# A nanobody against a Planococcus SpoOB helical domain

A tryptophan marks this site on the SpoOB alpha-helical domain-containing protein from Planococcus. It sits on a glutamate-rich helix, beside a loop of mostly polar residues. All structures and binding changes described here come from computer prediction, with nothing measured at the bench.

Target sequence: MDDRLTVAQSLRHARHDFLNELQMIKLNLDLGRTDRAQALIRTYAEAAMHQSRLSALSMPETEEWLLTAGWRFPELRLVMSCEAKRAPRELDAVLCSWLEAFAENAKEAFSDAWPYPVELHIMEADGRFSLELSGPGDWSSLILDSSQLAIGKACGSDRSKVEIHAQMEG

Starting nanobody: QVQLVESGGGLVQAEGSLRLSCLVSGDFDSAIYMGWYRQAPGKQREFVARISSGGSTEYADSVRGRFTISKDNSKKTLYLQMGSLQPEDTAVYYCRLIWRYSYWGQGTQVTVSS

Here is the predicted structure of the unmutated complex.
Amino acid sequence: MDDRLTVAQSLRHARHDFLNELQMIKLNLDLGRTDRAQALIRTYAEAAMHQSRLSALSMPETEEWLLTAGWRFPELRLVMSCEAKRAPRELDAVLCSWLEAFAENAKEAFSDAWPYPVELHIMEADGRFSLELSGPGDWSSLILDSSQLAIGKACGSDRSKVEIHAQMEG
Amino acid sequence: QVQLVESGGGLVQAEGSLRLSCLVSGDFDSAIYMGWYRQAPGKQREFVARISSGGSTEYADSVRGRFTISKDNSKKTLYLQMGSLQPEDTAVYYCRLIWRYSYWGQGTQVTVSS
């Protein structure tokens, strides 16, 4: 038994989210809050743009994980941004596996609630790919080491950061 | 697909020992994390022990010092050496492997009599 969502389950979640977004926009328009409605549209469009950039990296396993993480791990309140145009495609399965281990370990170590979102940023510059997670709490107790990934940790008492980085071949 | 088969469970007296094995089969490269979980009747499944691909280990407080997790990559087998067993260790023990997503075995029963 694995925790992967079926296609039908994912489509139902996506439909529910889309309907909620439409309802929030309509509510603010009905209340005469045009500037708030415009801000919501911009926020939803930006999230969709980051998902589109993620798809262009050609890492389908990691992409599926990131697209479904909000439904599978709502307690993390994951917020993802993607500014990378290239990625180390050979690491797709390993990176997806690491993200799964991070989410499961974090859920088990910190119960069902985090006080603030976990932010995930995907970046790339000068042949170096990086994926950075940051969020509240002291993550020093999480076992995040890997034999296949270069990982840096900076753990403070109230906020922590983990960075995975890789060089890409040109 | 990846499949996990646990073995080594059974009935044992308190203070006894057991070694659980989890054979991993199927098409996978390498696991990022492997672990053991357990579920007693009427309770939720709980973490017991895990080992990362980098070799780090972690144990639940209730088993620390009594259980040892290890793996043999050449045999694709994860082990849980359980010592000083107590009746409260009675549960179905599940092997877990993380490669892309979590995979779970069907479980092996461990019963510790007083």

Changes always refer to the nanobody, which is numbered sequentially rather than by an antibody scheme. Each variant is built on the running best, initially the starting design, and compared with it.

## CDR1 and the helix around target W98

The first variant is S30->G + I32->K. In CDR1, S30 hydrogen-bonds to target Q148, and I32 rests on target S97 and W98. Predicted affinity falls sharply. No reliable binding mode emerges, though a charged lysine may be a poor match for the tryptophan surface.

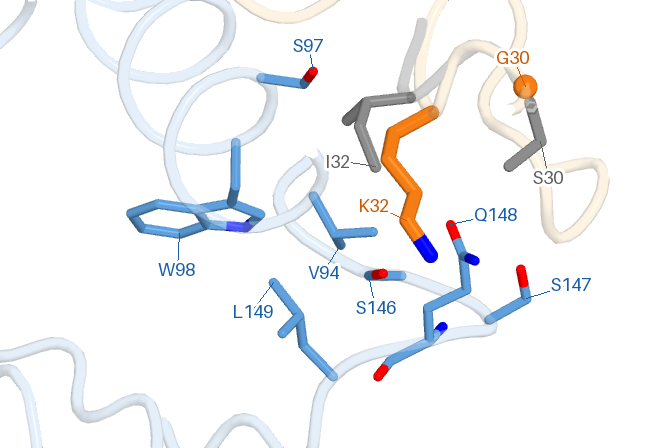
S30->G + I32->K overlaid on the earlier pose near target S97, W98 and Q148, with old side chains gray, new ones orange and target residues blue. Throughout, dashed lines are the polar contacts of just the one model drawn; the discussion ignores those that don't recur across predictions.

I32->R + Y33->L changes the same isoleucine and its neighbor, which touches target A101 and I143 and hydrogen-bonds to the loop backbone. This variant is predicted to bind much more weakly. The model cannot place it with confidence, and either change could be responsible.

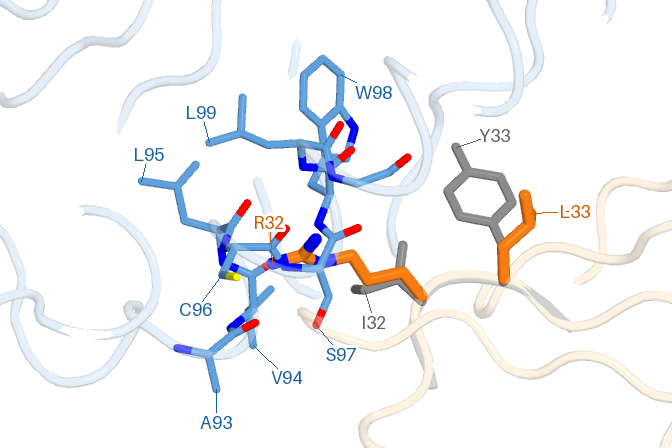
I32->R + Y33->L overlaid on the earlier pose near target S97 and W98.

## The target's glutamates

R50->S + R96->K alters two arginines. R50 in CDR2 hydrogen-bonds to target N105 and forms a salt bridge with E108, while R96 in CDR3 pairs with target E104 and E108. Predicted affinity drops steeply. The pose is uncertain, but serine has neither the charge nor the reach to replace the bridge from position 50.

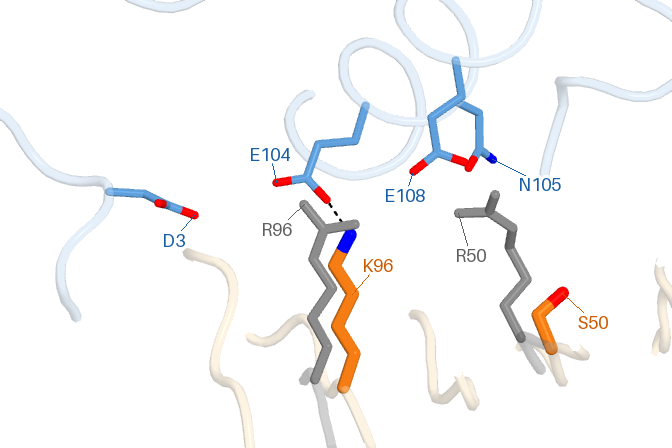
R50->S + R96->K beside target E104, N105 and E108.

In I32->L + Y101->P, the isoleucine on target W98 changes along with a CDR3 tyrosine that lies against target R4 and R72 and hydrogen-bonds to E64. Binding is predicted to be far weaker. There is no dependable pose, although proline lacks the ring and hydroxyl of tyrosine and may distort CDR3.

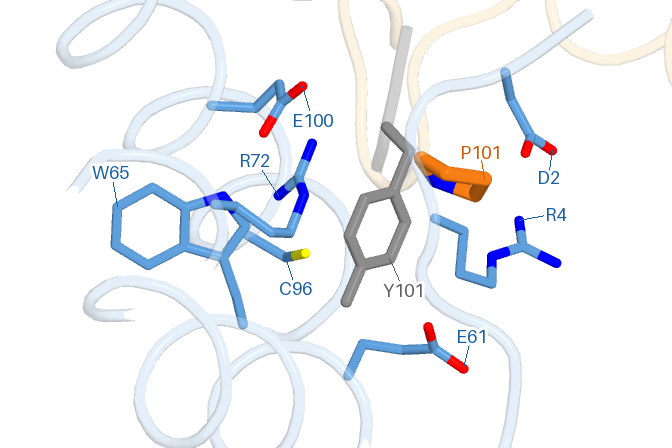
Y101->P overlaid on the earlier pose near target R4, W65 and R72.

## CDR2 and the loop from target I143 to Q148

I32->F + S56->I pairs another change over target W98 with one at a CDR2 serine that touches target I143 and hydrogen-bonds to D145. The variant is predicted to bind more weakly. F32 keeps the helix contacts and reaches target S146, but I56 finds no stable partner, and nanobody Y33 and S53 lose loop contacts. A looser hold on the loop may outweigh what the ring adds.

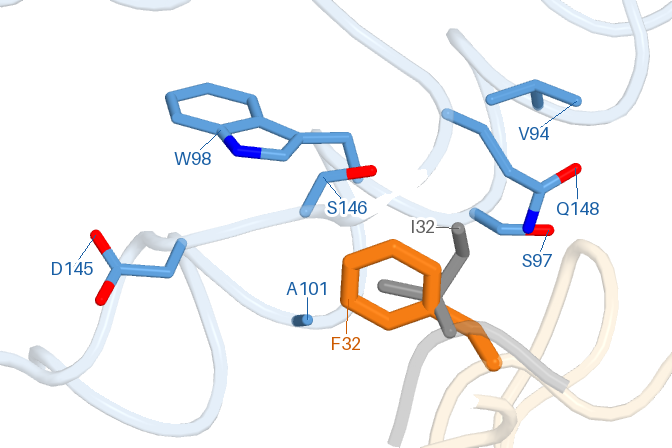
I32->F among target S97, W98 and S146.

Next comes R50->K + S53->D. R50 engages target N105 and E108, and S53 hydrogen-bonds to the backbone of target S147. Predicted affinity rises, making this the running best. K50 preserves the arginine's interactions and also touches target I143, while D53 adds hydrogen bonds to target S146 and S147. A carboxylate accepts hydrogen bonds well and plausibly suits these serines, though the two changes share the credit.

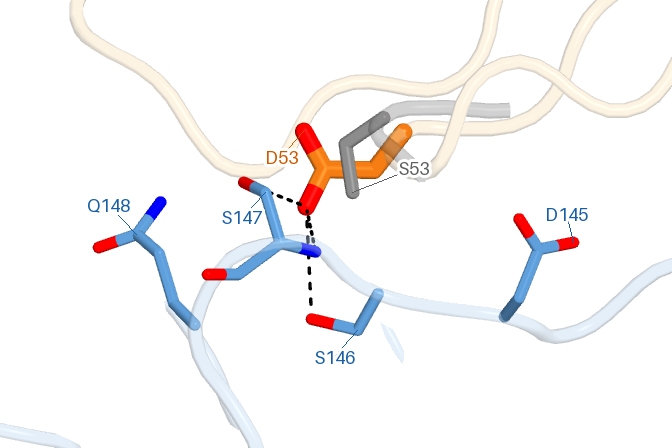
S53->D beside target S146, S147 and Q148.

Y33->D + D53->K replaces that aspartate on the target's serines, together with the tyrosine, which now lies on target W98 and A101 and bonds to the D145 backbone. The variant is predicted to bind far more weakly. Its placement is unresolved, but lysine cannot accept hydrogen bonds as aspartate does, and D33 brings negative charge toward an acidic surface.

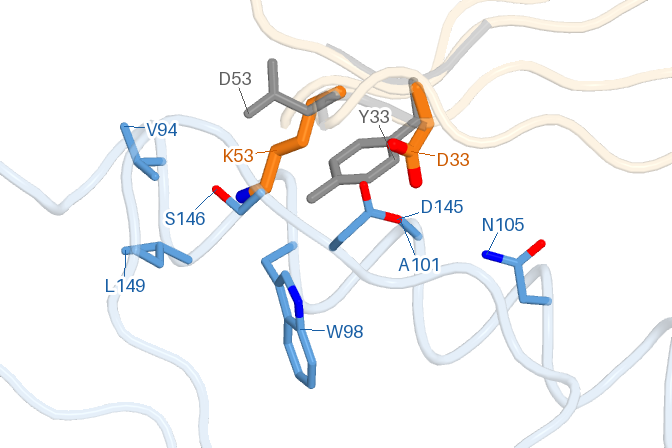
Y33->D + D53->K overlaid on the earlier pose near target W98, A101 and S146.

Y33->D + G55->A makes the same tyrosine change, this time with a CDR2 glycine that only grazes target D145. Predicted affinity again falls a long way. No trustworthy pose results. The shared D33 is a natural suspect, although alanine could also strain a turn that needs glycine.

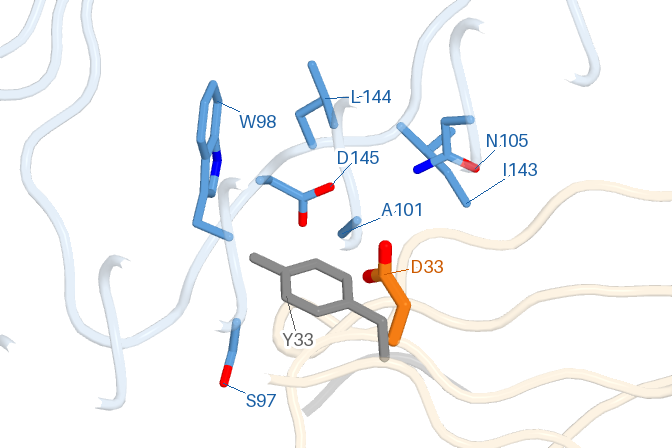
Y33->D overlaid on the earlier pose near target W98, A101 and D145.

## Between the helices and the loop

Y33->Q + R100->K changes the tyrosine over target W98 and A101, plus a CDR3 arginine that lies against target E61 and A93 and bonds through its backbone to S97. This variant is predicted to bind more tightly and becomes the running best. Q33 stays on target A101 and hydrogen-bonds to N105 and the I143 backbone. K100 keeps the arginine's contacts and restores a salt bridge to target E61 that the starting design had. Either polar gain could contribute.

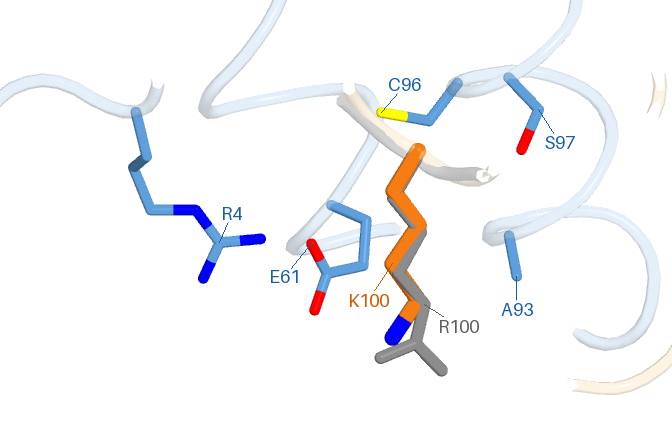
R100->K beside target E61, A93 and S97.

D53->W + G55->H puts rings into CDR2, where D53 now bonds to target S146, S147 and Q148, and G55 skims target D145. Predicted binding is much weaker. The model settles on no clear arrangement, perhaps because the bulky side chains crowd the loop while removing the carboxylate.

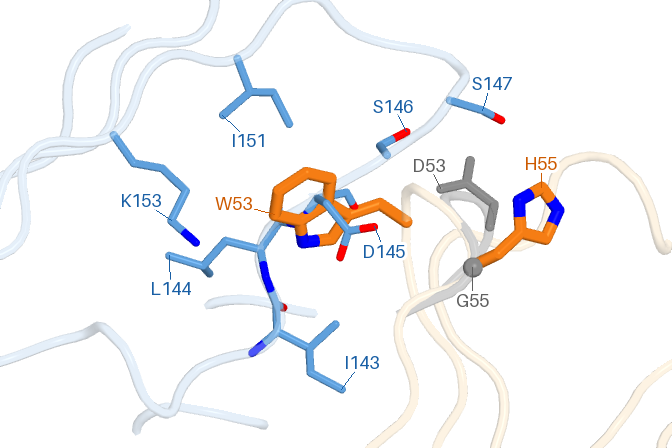
D53->W + G55->H overlaid on the earlier pose near target D145, S146 and S147.

Q33->T + I98->V shortens two side chains. Q33 links target A101, N105 and I143, and I98 in CDR3 rests on target E100 and A101. Predicted affinity falls heavily. T33 loses the hydrogen bonds and only brushes target A101, while V98 sits on target S97 and E100. Both may be too short to cover A101.

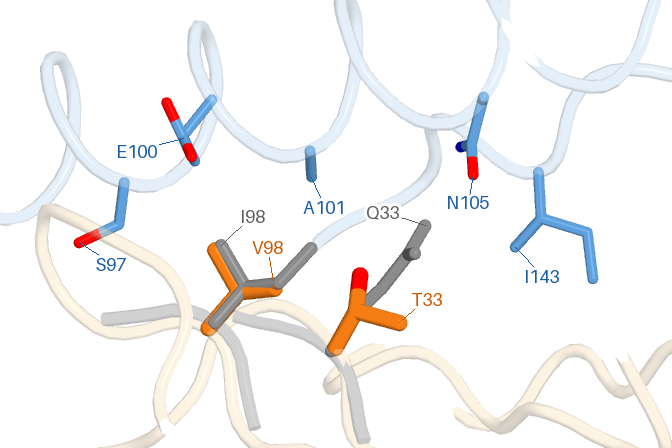
Q33->T + I98->V near target S97, E100, A101 and N105.

In S30->K + K50->R, the serine bonds to target Q148 through its backbone, and the lysine contacts target N105, E108 and I143. Predicted affinity rises, and both changes pass into the running best. K30 keeps the backbone bond, and R50 adds packing against target N105. These small differences do not clearly explain the gain, though extra positive charge may suit the acidic target.

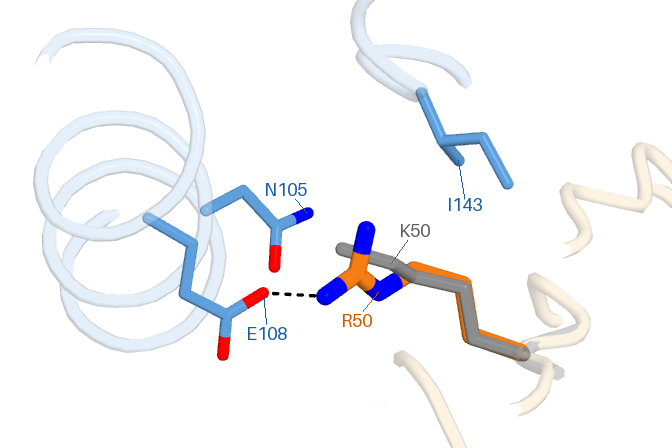
K50->R beside target N105, E108 and I143.

R50->L + D53->G replaces the arginine paired with target E108 and the aspartate bonded to the loop. The variant is predicted to bind much more weakly. L50 scarcely reaches target N105, G53 makes no lasting contact, and the nanobody's framework Y37 loses target E108. CDR2 appears to have lost its hold on both helix and loop.

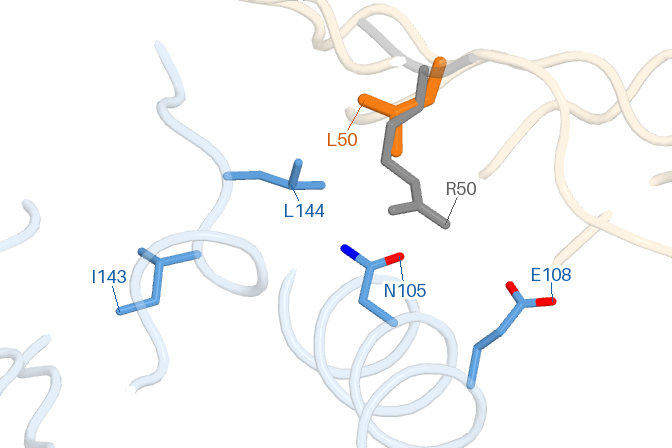
R50->L near target N105, E108 and I143.

## Around target D145

S52->I + R96->G changes a CDR2 serine that hydrogen-bonds to target D145 and an arginine now only loosely touching target E104, N105 and E108. Predicted affinity drops sharply. The pose is unreliable, but isoleucine cannot supply the serine's hydrogen bond, and glycine may loosen the base of CDR3.

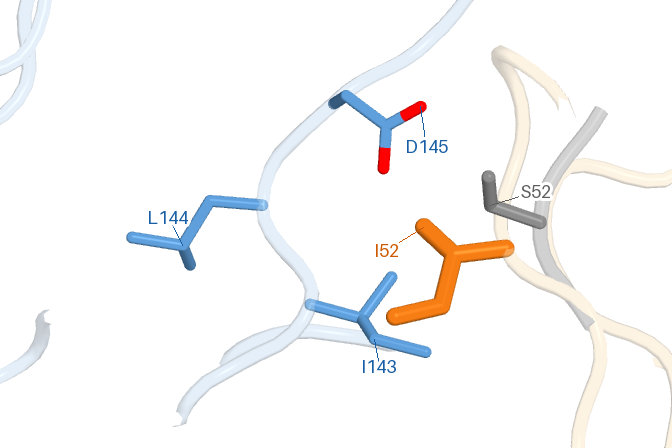
S52->I overlaid on the earlier pose near target I143, L144 and D145.

S52->K + D53->T alters adjacent residues that together bond to target D145 through Q148. Binding is predicted to weaken greatly. K52 lies against target L144 without forming a salt bridge to D145, T53 has no consistent partner, and nanobody K30 loses target Q148. Close fit seems to matter more here than opposite charge.

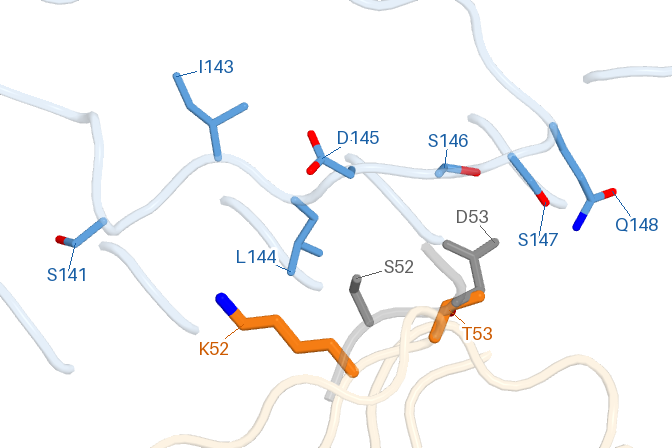
S52->K + D53->T along target L144, D145, S146 and S147.

D53->Y + S56->A changes the same aspartate and the serine that contacts target I143 and D145. This variant is predicted to bind more weakly. Y53 just grazes target S147, A56 makes no persistent contact, and nanobody R50 loses its hydrogen bond to target N105. The missing polar contacts probably account for the decline.

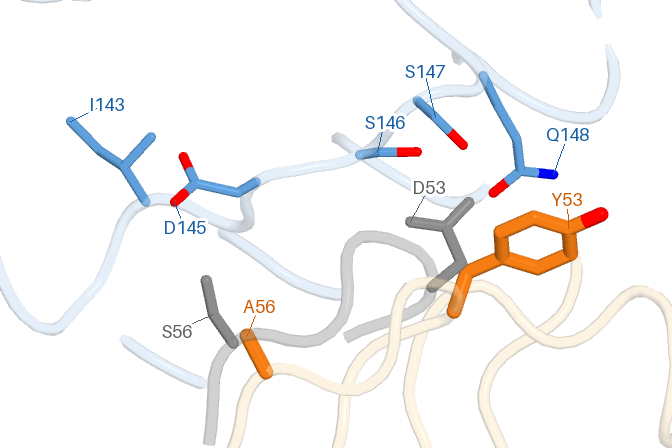
D53->Y + S56->A near target I143, D145 and S147.

## Target A101 and E61

Q33->Y + K100->R returns two positions to their starting residues. Q33 currently contacts target A101 and N105, and K100 forms a salt bridge with target E61. Predicted affinity falls steeply. Y33 and R100 keep those interactions, and the only loss is nanobody R50's contact with target I143, so the contacts leave the size of the drop unexplained. The result does agree with the earlier preference for Q33 and K100 as a pair.

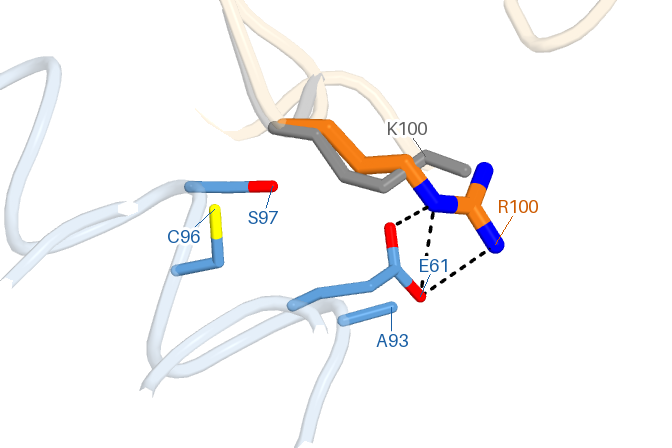
K100->R beside target E61, A93 and S97.

## What the target wants

The overall best carries S30->K + Y33->Q + S53->D + R100->K, with position 50 back at arginine. It is predicted to bind far more tightly than the starting design, and its modelled interface is confident.

Final nanobody: QVQLVESGGGLVQAEGSLRLSCLVSGDFDKAIQMGWYRQAPGKQREFVARISDGGSTEYADSVRGRFTISKDNSKKTLYLQMGSLQPEDTAVYYCRLIWKYSYWGQGTQVTVSS

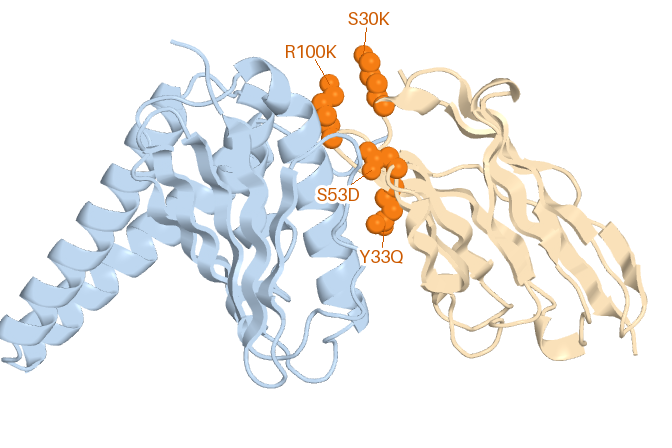
The final complex, with the target pale blue, the nanobody pale orange and side chains that differ from the start as orange spheres.

Because every variant carries two changes, preferences at single positions remain inferences. The predictions favor long, positive side chains facing the target's glutamates: arginine or lysine at nanobody position 50 for E108, and lysine at 100 for E61. Along the helix, they favor keeping the nanobody's I32 on target W98 and its I98 on target A101, with a neutral glutamine at 33 reaching target N105. Lysine fits at position 30, where the contact is through the backbone.

The target's loop appears to want compact hydrogen-bonding partners, with serines at nanobody positions 52 and 56 for D145 and aspartate at 53 for S146 through Q148. The predictions argue against bulky residues in this stretch of CDR2, an acid at 33, a charge at 32, an uncharged residue at 50, and glycine at 96 or proline at 101 in CDR3.